Client: The target is a DUF2267 domain-containing protein: MPHHGFYAKVCQGMPALIHQWLTHGRGDADRLALILAETARVAGLGDPGETPDGNTLSLWARGNGAEPPHWAVRTALFLLVQMPAKPVPDTDTEACAWAYCWLRNRDFHDRDAALAALPEHLREVMAPAITAAWNDRQGLRLV

The starting nanobody, numbered sequentially along its chain: EVQLVESGGGVVQPGGSLRLSCVASRIPFSKTYFAWYRQTPGNQRDWLATILREGLAFYADSVKGRFTVSRDNAKNTVYLQMNSLRPEDTALYYCRDLTRGYWGQGTLVTVSS

Computed backbone of the complex, before any changes:
Amino acid sequence: MPHHGFYAKVCQGMPALIHQWLTHGRGDADRLALILAETARVAGLGDPGETPDGNTLSLWARGNGAEPPHWAVRTALFLLVQMPAKPVPDTDTEACAWAYCWLRNRDFHDRDAALAALPEHLREVMAPAITAAWNDRQGLRLV
Amino acid sequence: EVQLVESGGGVVQPGGSLRLSCVASRIPFSKTYFAWYRQTPGNQRDWLATILREGLAFYADSVKGRFTVSRDNAKNTVYLQMNSLRPEDTALYYCRDLTRGYWGQGTLVTVSS
């Protein structure tokens, strides 16, 4: 049963990741949704299709109905790791979502490379989640 | 009509630096998002960096830590500072008005011994 595994924590943490973008992105939700969709397109982090409105972004952040699409959470992480405010994940499930997206947004040769490529302020807080995400990516979640 | 003119390209040795400029005309520059792209023959244009009108910048992983985008609204100019250049950075570099989709003509950067 993979229900107690890493991916379950990832799914629980995805709304919090979107909420971090709403908190740190500065501006109204419609503008933040536009920046998210445009960034996904230029950075190749998935296809948003139509640009979501700010209400849709806010619903994703609450996690009480609409599941955030993977392009949105991947793009939010891509932006958050570059923010001058140096946001960090607040919970274990959020850290799992951050690590999941980190390993999807870029290819790494090994776990140590993935950890070293993180901004310095994230390396300690994310180290356990990066290890779990790395093992999950190698297919261990199917065992 | 919008005009974006890149300059500052040239030949540089590995490990060297260059600063590219993109001068924009006939647009509301201070309200415009800009991006830098590059292109090698036979390939699609690769996104490198975006700068928002507030000056906040985001980077592709391939250039993060080495390239810096900035803007000077008084001069209607976007810059790309490129440090620690590698041979794989050899490309035509384009500035783009992301708000309207316009492209510049490009400036060539060659990184070679």
């Amino acid at each position: 049963m993979p229900h107690h595994g890493f991916y379950a924590k990832v799914c629980q943490g995805m709304p919090a990741l979107i909420h971090q973008w709403l908190t740190h992105g500065r501006g109204d939700a419609d503008r933040l949704a536009l920046i998210l969709a445009e960034t996904a397109r230029v950075a190749g982090l998935g296809d948003p299709g139509e640009t979501p409105d700010g209400n849709t972004l806010s619903l994703w952040a609450r996690g009480n109905g609409a599941e955030p699409p993977h392009w949105a959470v991947r793009t939010a992480l891509f932006l958050l790791v570059q923010m001058p405010a140096k946001p960090v994940p607040d919970t274990d499930t959020e850290a799992c979502a951050w690590a999941y997206c980190w390993l999807r947004n870029r290819d790494f040769h090994d776990r140590d490379a993935a950890l070293a490529a993180l901004p310095e302020h994230l390396r300690e807080v994310m180290a356990p989640a990066i290890t779990a995400a790395w093992n999950d990516r190698q297919g261990l979640r199917l065992v | 009509e919008v005009q974006l003119v890149e300059s500052g390209g040239g030949v540089v040795q590995p490990g060297g630096s260059l600063r590219l400029s993109c001068v924009a005309s006939r647009i509301p520059f201070s309200k415009t998002y800009f991006a830098w792209y590059r292109q090698t023959p036979g390939n699609q244009r690769d996104w490198l960096a975006t700068i928002l009108r507030e000056g906040l910048a985001f980077y592709a992983d391939s250039v993060k830590g080495r390239f810096t985008v900035s803007r000077d609204n008084a001069k209607n100019t976007v810059y790309l500072q490129m440090n620690s250049l590698r041979p794989e950075d050899t490309a035509l570099y384009y500035c783009r008005d992301l708000t309207r989709g316009y492209w510049g003509q490009g400036t060539l950067v060659t990184v070679s011994s």

Consultant: All structures and binding effects here are computed estimates, untested by experiment.

Client: What does R53H do in the binder's CDR2 loop?

Consultant: Arg53 has no assignable contacts, since the starting design lacks a reliable pose. Predicted binding stays about the same, and His53 finds no steady partner.

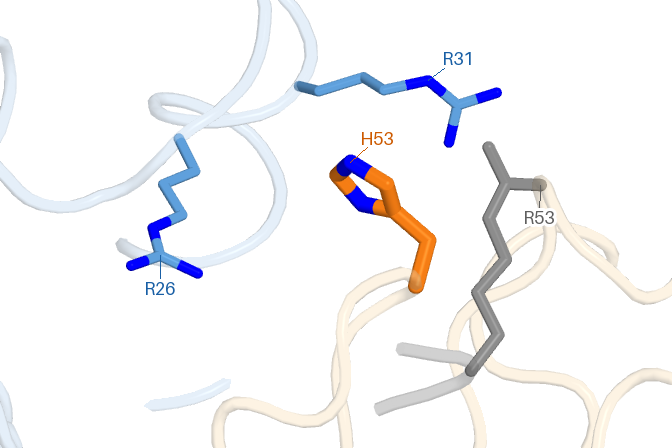
R53H near target Arg26 and Arg31, with the old side chain gray, the new one orange and target residues blue. Each close-up shows one of several predicted models, with close polar atoms joined by dashes; the text follows the consensus of the predictions, so the two can differ.

Client: And R53S, at that same arginine?

Consultant: Predicted binding is stronger, and this variant becomes the parent sequence. Ser53 only grazes target Arg31, so the benefit may come from having a small, neutral residue beside that positive charge.

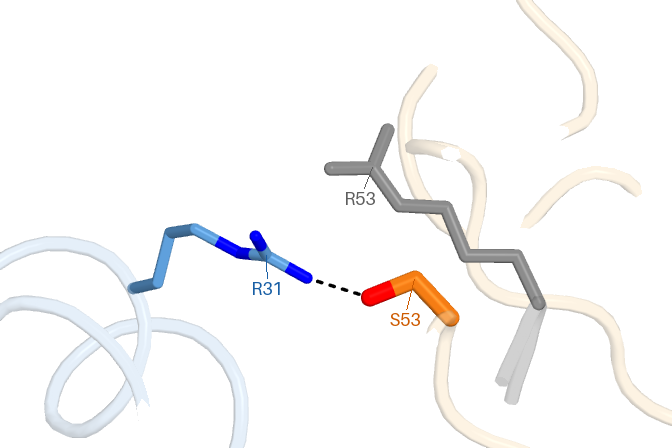
R53S beside target Arg31.

Client: What about F58W+Y59L?

Consultant: In CDR2, Phe58 rests against target Trp21, Leu79 and Gln82, while Tyr59 makes a backbone hydrogen bond to Gln82. Predicted binding is much weaker. No reliable pose emerges, and this pair alone cannot show which swap is responsible.

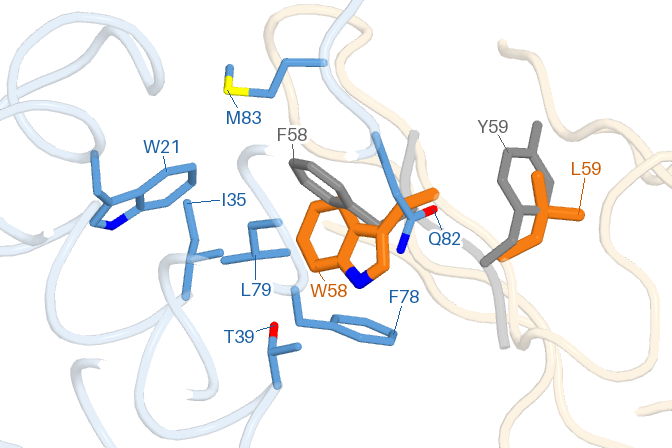
F58W+Y59L laid onto the earlier pose, with target residues including Trp21, Leu79 and Gln82.

Client: Suppose only Tyr59 changes, with Y59M?

Consultant: Replacing the partner of target Gln82 weakens predicted binding sharply. The binder has no settled placement, which suggests the tyrosine side chain matters even though the bond uses the backbone.

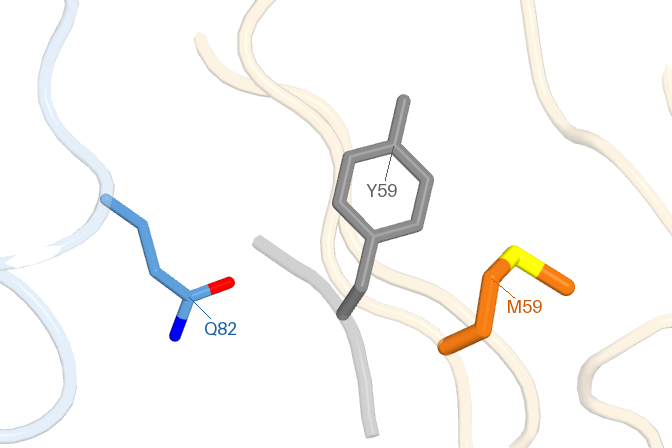
Y59M near target Gln82.

Client: How does F58D fare?

Consultant: It replaces the ring lying on target Trp21, Leu79 and Gln82 with a charge. Predicted binding is essentially unchanged, but the pose differs. Asp58 forms a salt bridge with target Arg111, touches Ala127, Pro128 and Thr131, and hydrogen-bonds to Thr131. That is no evidence that the original patch accepts a charge, and the parent sequence stays.

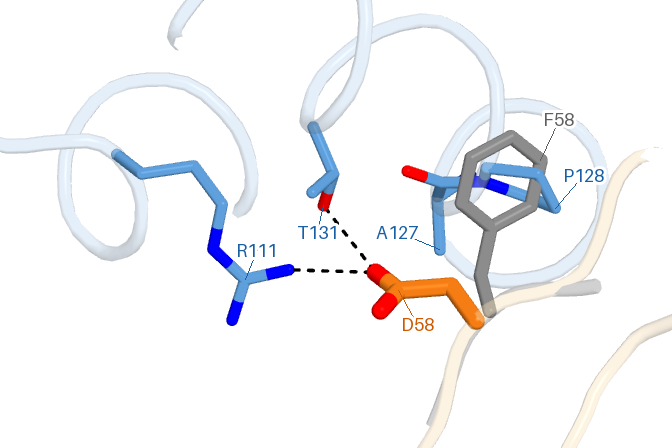
F58D with the old binder laid onto the new pose, near target Arg111, Ala127, Pro128 and Thr131.

Client: What about Y59L alone?

Consultant: Without the tyrosine bonded to target Gln82, predicted binding is far weaker. The pose becomes uncertain, so this swap could by itself account for the result of F58W+Y59L.

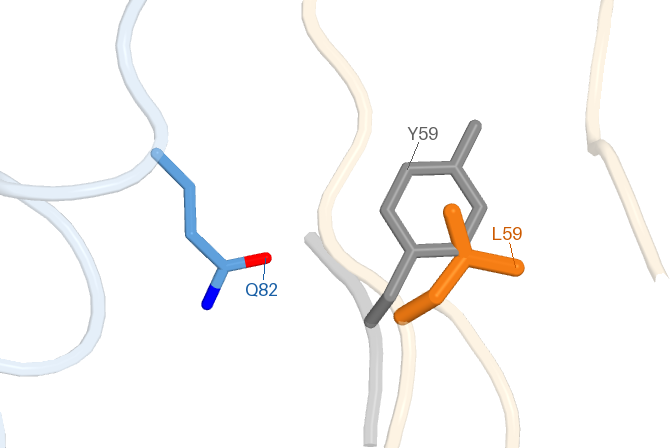
Y59L near target Gln82.

Client: And a polar residue at that Gln82 contact, Y59Q?

Consultant: It gives much weaker predicted binding, with no dependable pose. A polar tip apparently cannot stand in for tyrosine.

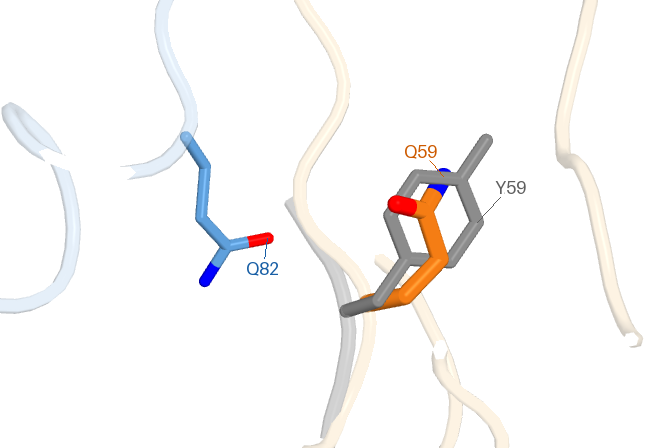
Y59Q laid onto the earlier pose, near target Gln82.

Client: What happens with F58L?

Consultant: This shrinks the side chain touching target Trp21, Leu79 and Gln82. Predicted binding weakens greatly, and the binder cannot be placed reliably. This patch probably needs phenylalanine's shape as well as its hydrophobicity.

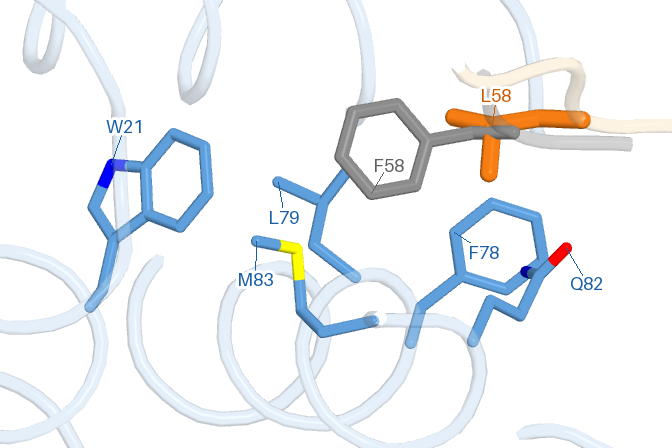
F58L among target Trp21, Phe78, Leu79, Gln82 and Met83.

Client: And S53A+F58W?

Consultant: Ser53 brushes target Arg31, and Phe58 sits on the patch just described. The variant has weaker predicted binding and no clear pose. Tryptophan may be too bulky, but neither swap is isolated.

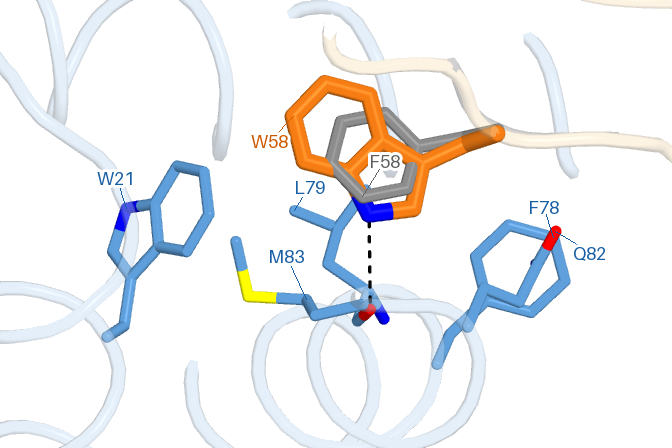
F58W among target Trp21, Phe78, Leu79, Gln82 and Met83.

Client: What does Y33Q+A57G do?

Consultant: Tyr33 in CDR1 hydrogen-bonds to target Arg31 and lies against it and Ile35; Ala57 in CDR2 skims target Gln82. Predicted binding hardly moves, and neither swap is kept. Gly57 still skims Gln82, Gln33 has no steady contact, and binder Phe58 leaves target Trp21. The contacts don't explain why these losses cost so little.

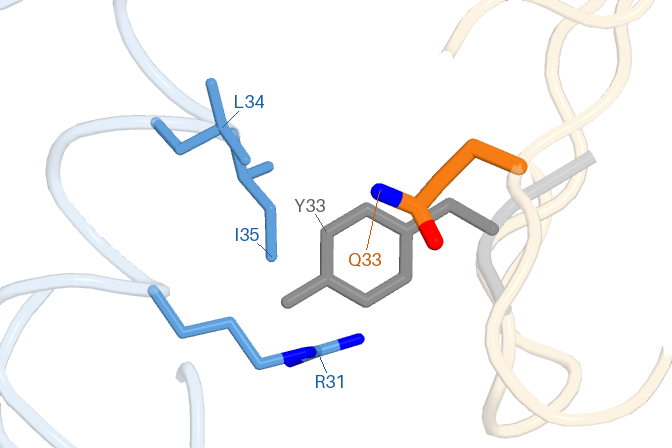
Y33Q near target Arg31, Leu34 and Ile35.

Client: How about L56F+T99I?

Consultant: Leu56 in CDR2 touches target Met83 and Pro84, while Thr99 in CDR3 has no steady partner. Together the swaps give stronger predicted binding, and both join the parent sequence. Phe56 keeps leucine's contacts and adds target Trp21 and Gln82, while binder Phe58 trades Trp21 for target Thr39. Ile99 makes no lasting contact, so the broader ring at 56 is a plausible cause, though this variant doesn't isolate it.

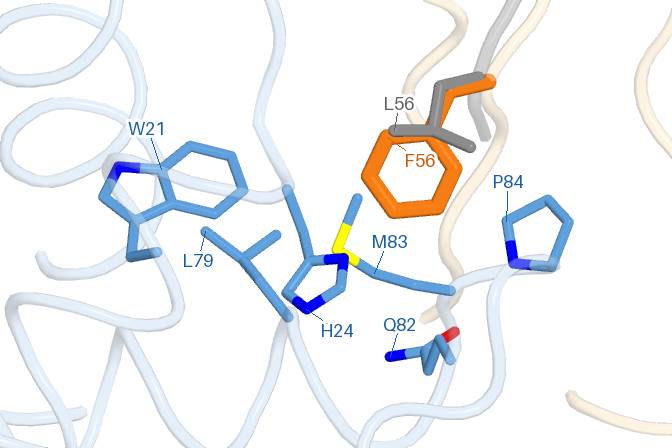
L56F among target residues including Trp21, Gln82, Met83 and Pro84.

Client: What about E54D?

Consultant: Glu54 in CDR2 forms a salt bridge with target Arg31. Predicted binding is much weaker with aspartate, and the pose is unresolved. The charge is the same, so the shorter side chain may fail to reach or may disturb the loop.

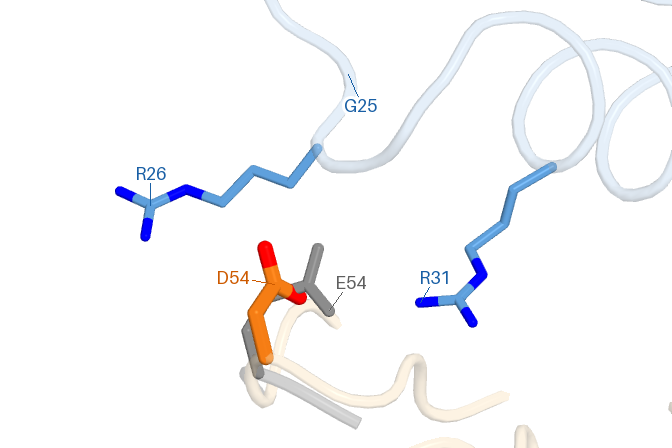
E54D near target Gly25, Arg26 and Arg31.

Client: And going back to leucine with F56L?

Consultant: Phe56 spans target Trp21, Gln82, Met83 and Pro84. Reverting it makes predicted binding far weaker. Leu56 holds only Pro84, and binder Phe58 loses target Thr39. Since Ile99 is still present, this points to Phe56 as the source of the earlier gain.

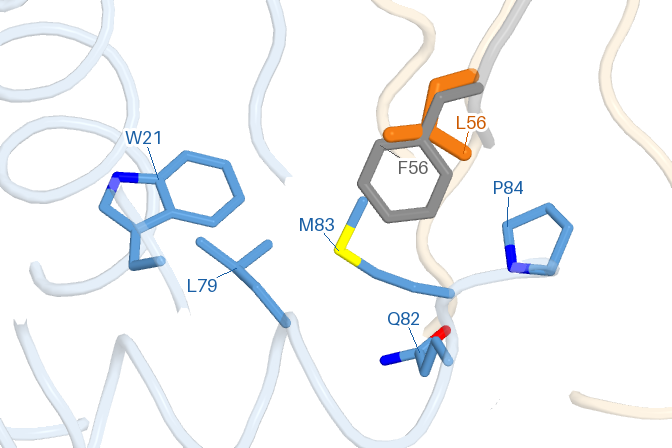
F56L among target Trp21, Leu79, Gln82, Met83 and Pro84.

Client: What does Y59W do?

Consultant: It enlarges the aromatic residue whose backbone bonds to target Gln82. Predicted binding weakens steeply. The bond survives, while binder Phe58 gains target Phe78 and binder Phe56 loses Gln82. These small shifts don't readily explain so large a drop, but an aromatic ring alone seems insufficient.

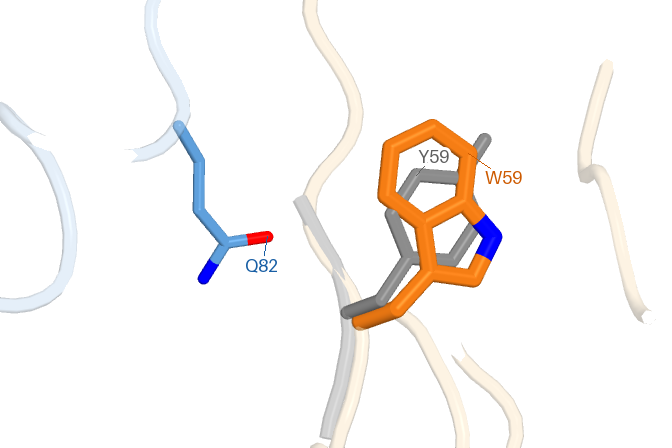
Y59W near target Gln82.

Client: And F56M?

Consultant: A flexible chain replaces the ring covering target Trp21, Gln82, Met83 and Pro84. The result is much weaker predicted binding, without a trustworthy pose. Taken with leucine, this suggests the surface prefers a flat, rigid face.

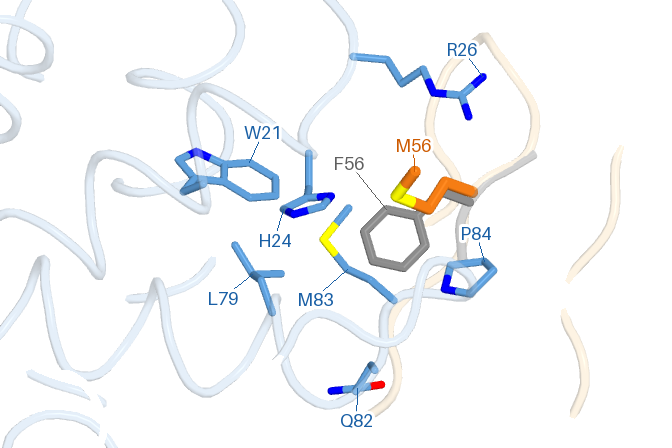
F56M among target residues including Trp21, Gln82, Met83 and Pro84.

Client: What happens with L98Y?

Consultant: Leu98 in CDR3 has no steady hold on the target. Predicted binding becomes far stronger, and the swap enters the parent sequence. Tyr98 lies against target Glu38 and Val42 and hydrogen-bonds to both the backbone and side chain of Thr39. Binder Arg96 gains a salt bridge with Glu38 and binder Ile99 meets target Leu34, although binder Glu54 loses its bridge to Arg31. Tyrosine's ring and hydroxyl probably anchor CDR3 on this partly polar helix.

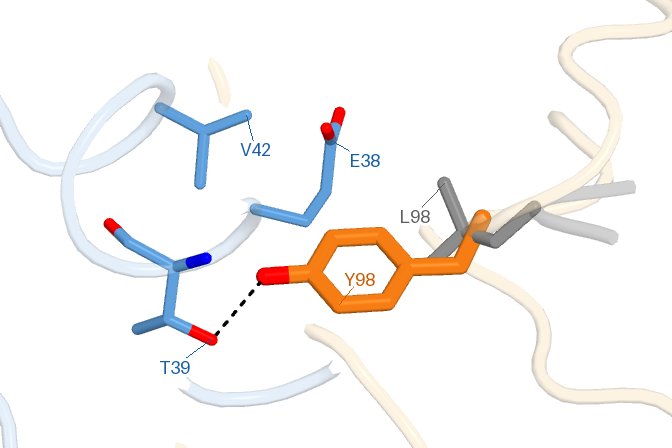
L98Y beside target Glu38, Thr39 and Val42.

Client: And Y33L?

Consultant: Tyr33 now rests on target Arg31 and Ile35. Predicted binding is comparable, so the parent sequence stands. Leu33 keeps only Ile35, while Arg31 gains a hydrogen bond from binder Ser53 and a salt bridge from binder Glu54, which may compensate.

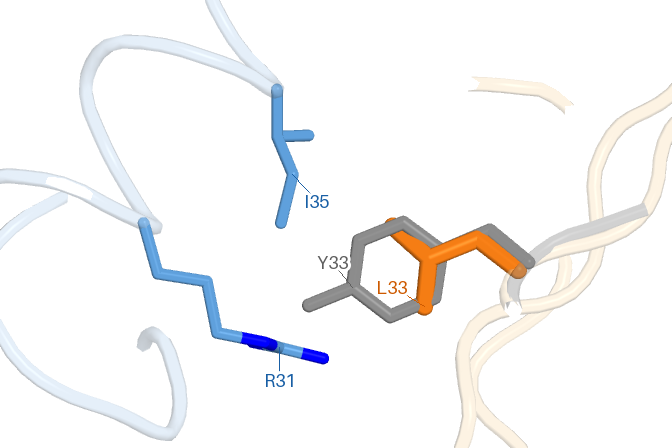
Y33L near target Arg31 and Ile35.

Client: Which design comes out best overall?

Consultant: R53S+L56F+L98Y+T99I, with a confidently modelled interface and far stronger predicted binding than the start: EVQLVESGGGVVQPGGSLRLSCVASRIPFSKTYFAWYRQTPGNQRDWLATILSEGFAFYADSVKGRFTVSRDNAKNTVYLQMNSLRPEDTALYYCRDYIRGYWGQGTLVTVSS

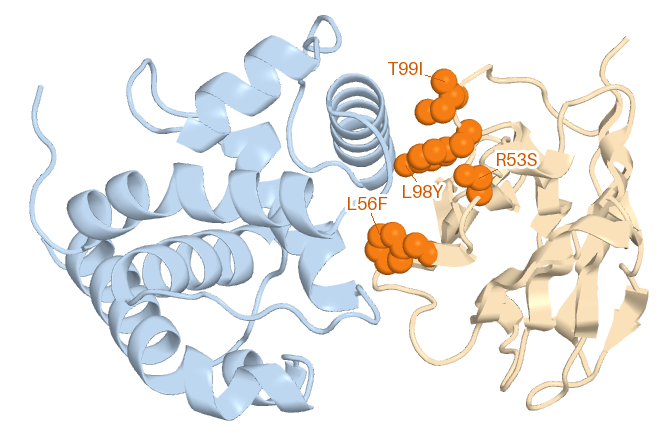
The final complex, with the target pale blue, the binder pale orange and side chains differing from the start as orange spheres.

Client: What does this target want from a binder?

Consultant: The predictions favor aromatic side chains of particular shapes. In CDR2, Phe56 covers target Trp21, Leu79, Gln82, Met83 and Pro84, Phe58 meets Thr39, Leu79 and Gln82, and Tyr59 bonds through its backbone to Gln82. In CDR3, they favor Tyr98 for packing and hydrogen bonding on the target helix around Thr39, with binder Arg96 pairing with target Glu38.

The framework also makes contacts, though no variant probes them: Trp47 lies on target Val42, Ala43 and Phe78, and Asp61 pairs with target Arg106. Binder position 53 does better with a small serine than with arginine or histidine, while position 33 appears tolerant.

The predictions argue against replacing Tyr59, shortening Glu54, or using leucine or methionine at 56. At 58, leucine is disfavored, tryptophan is suspect, and aspartate shifts the modelled pose for no gain.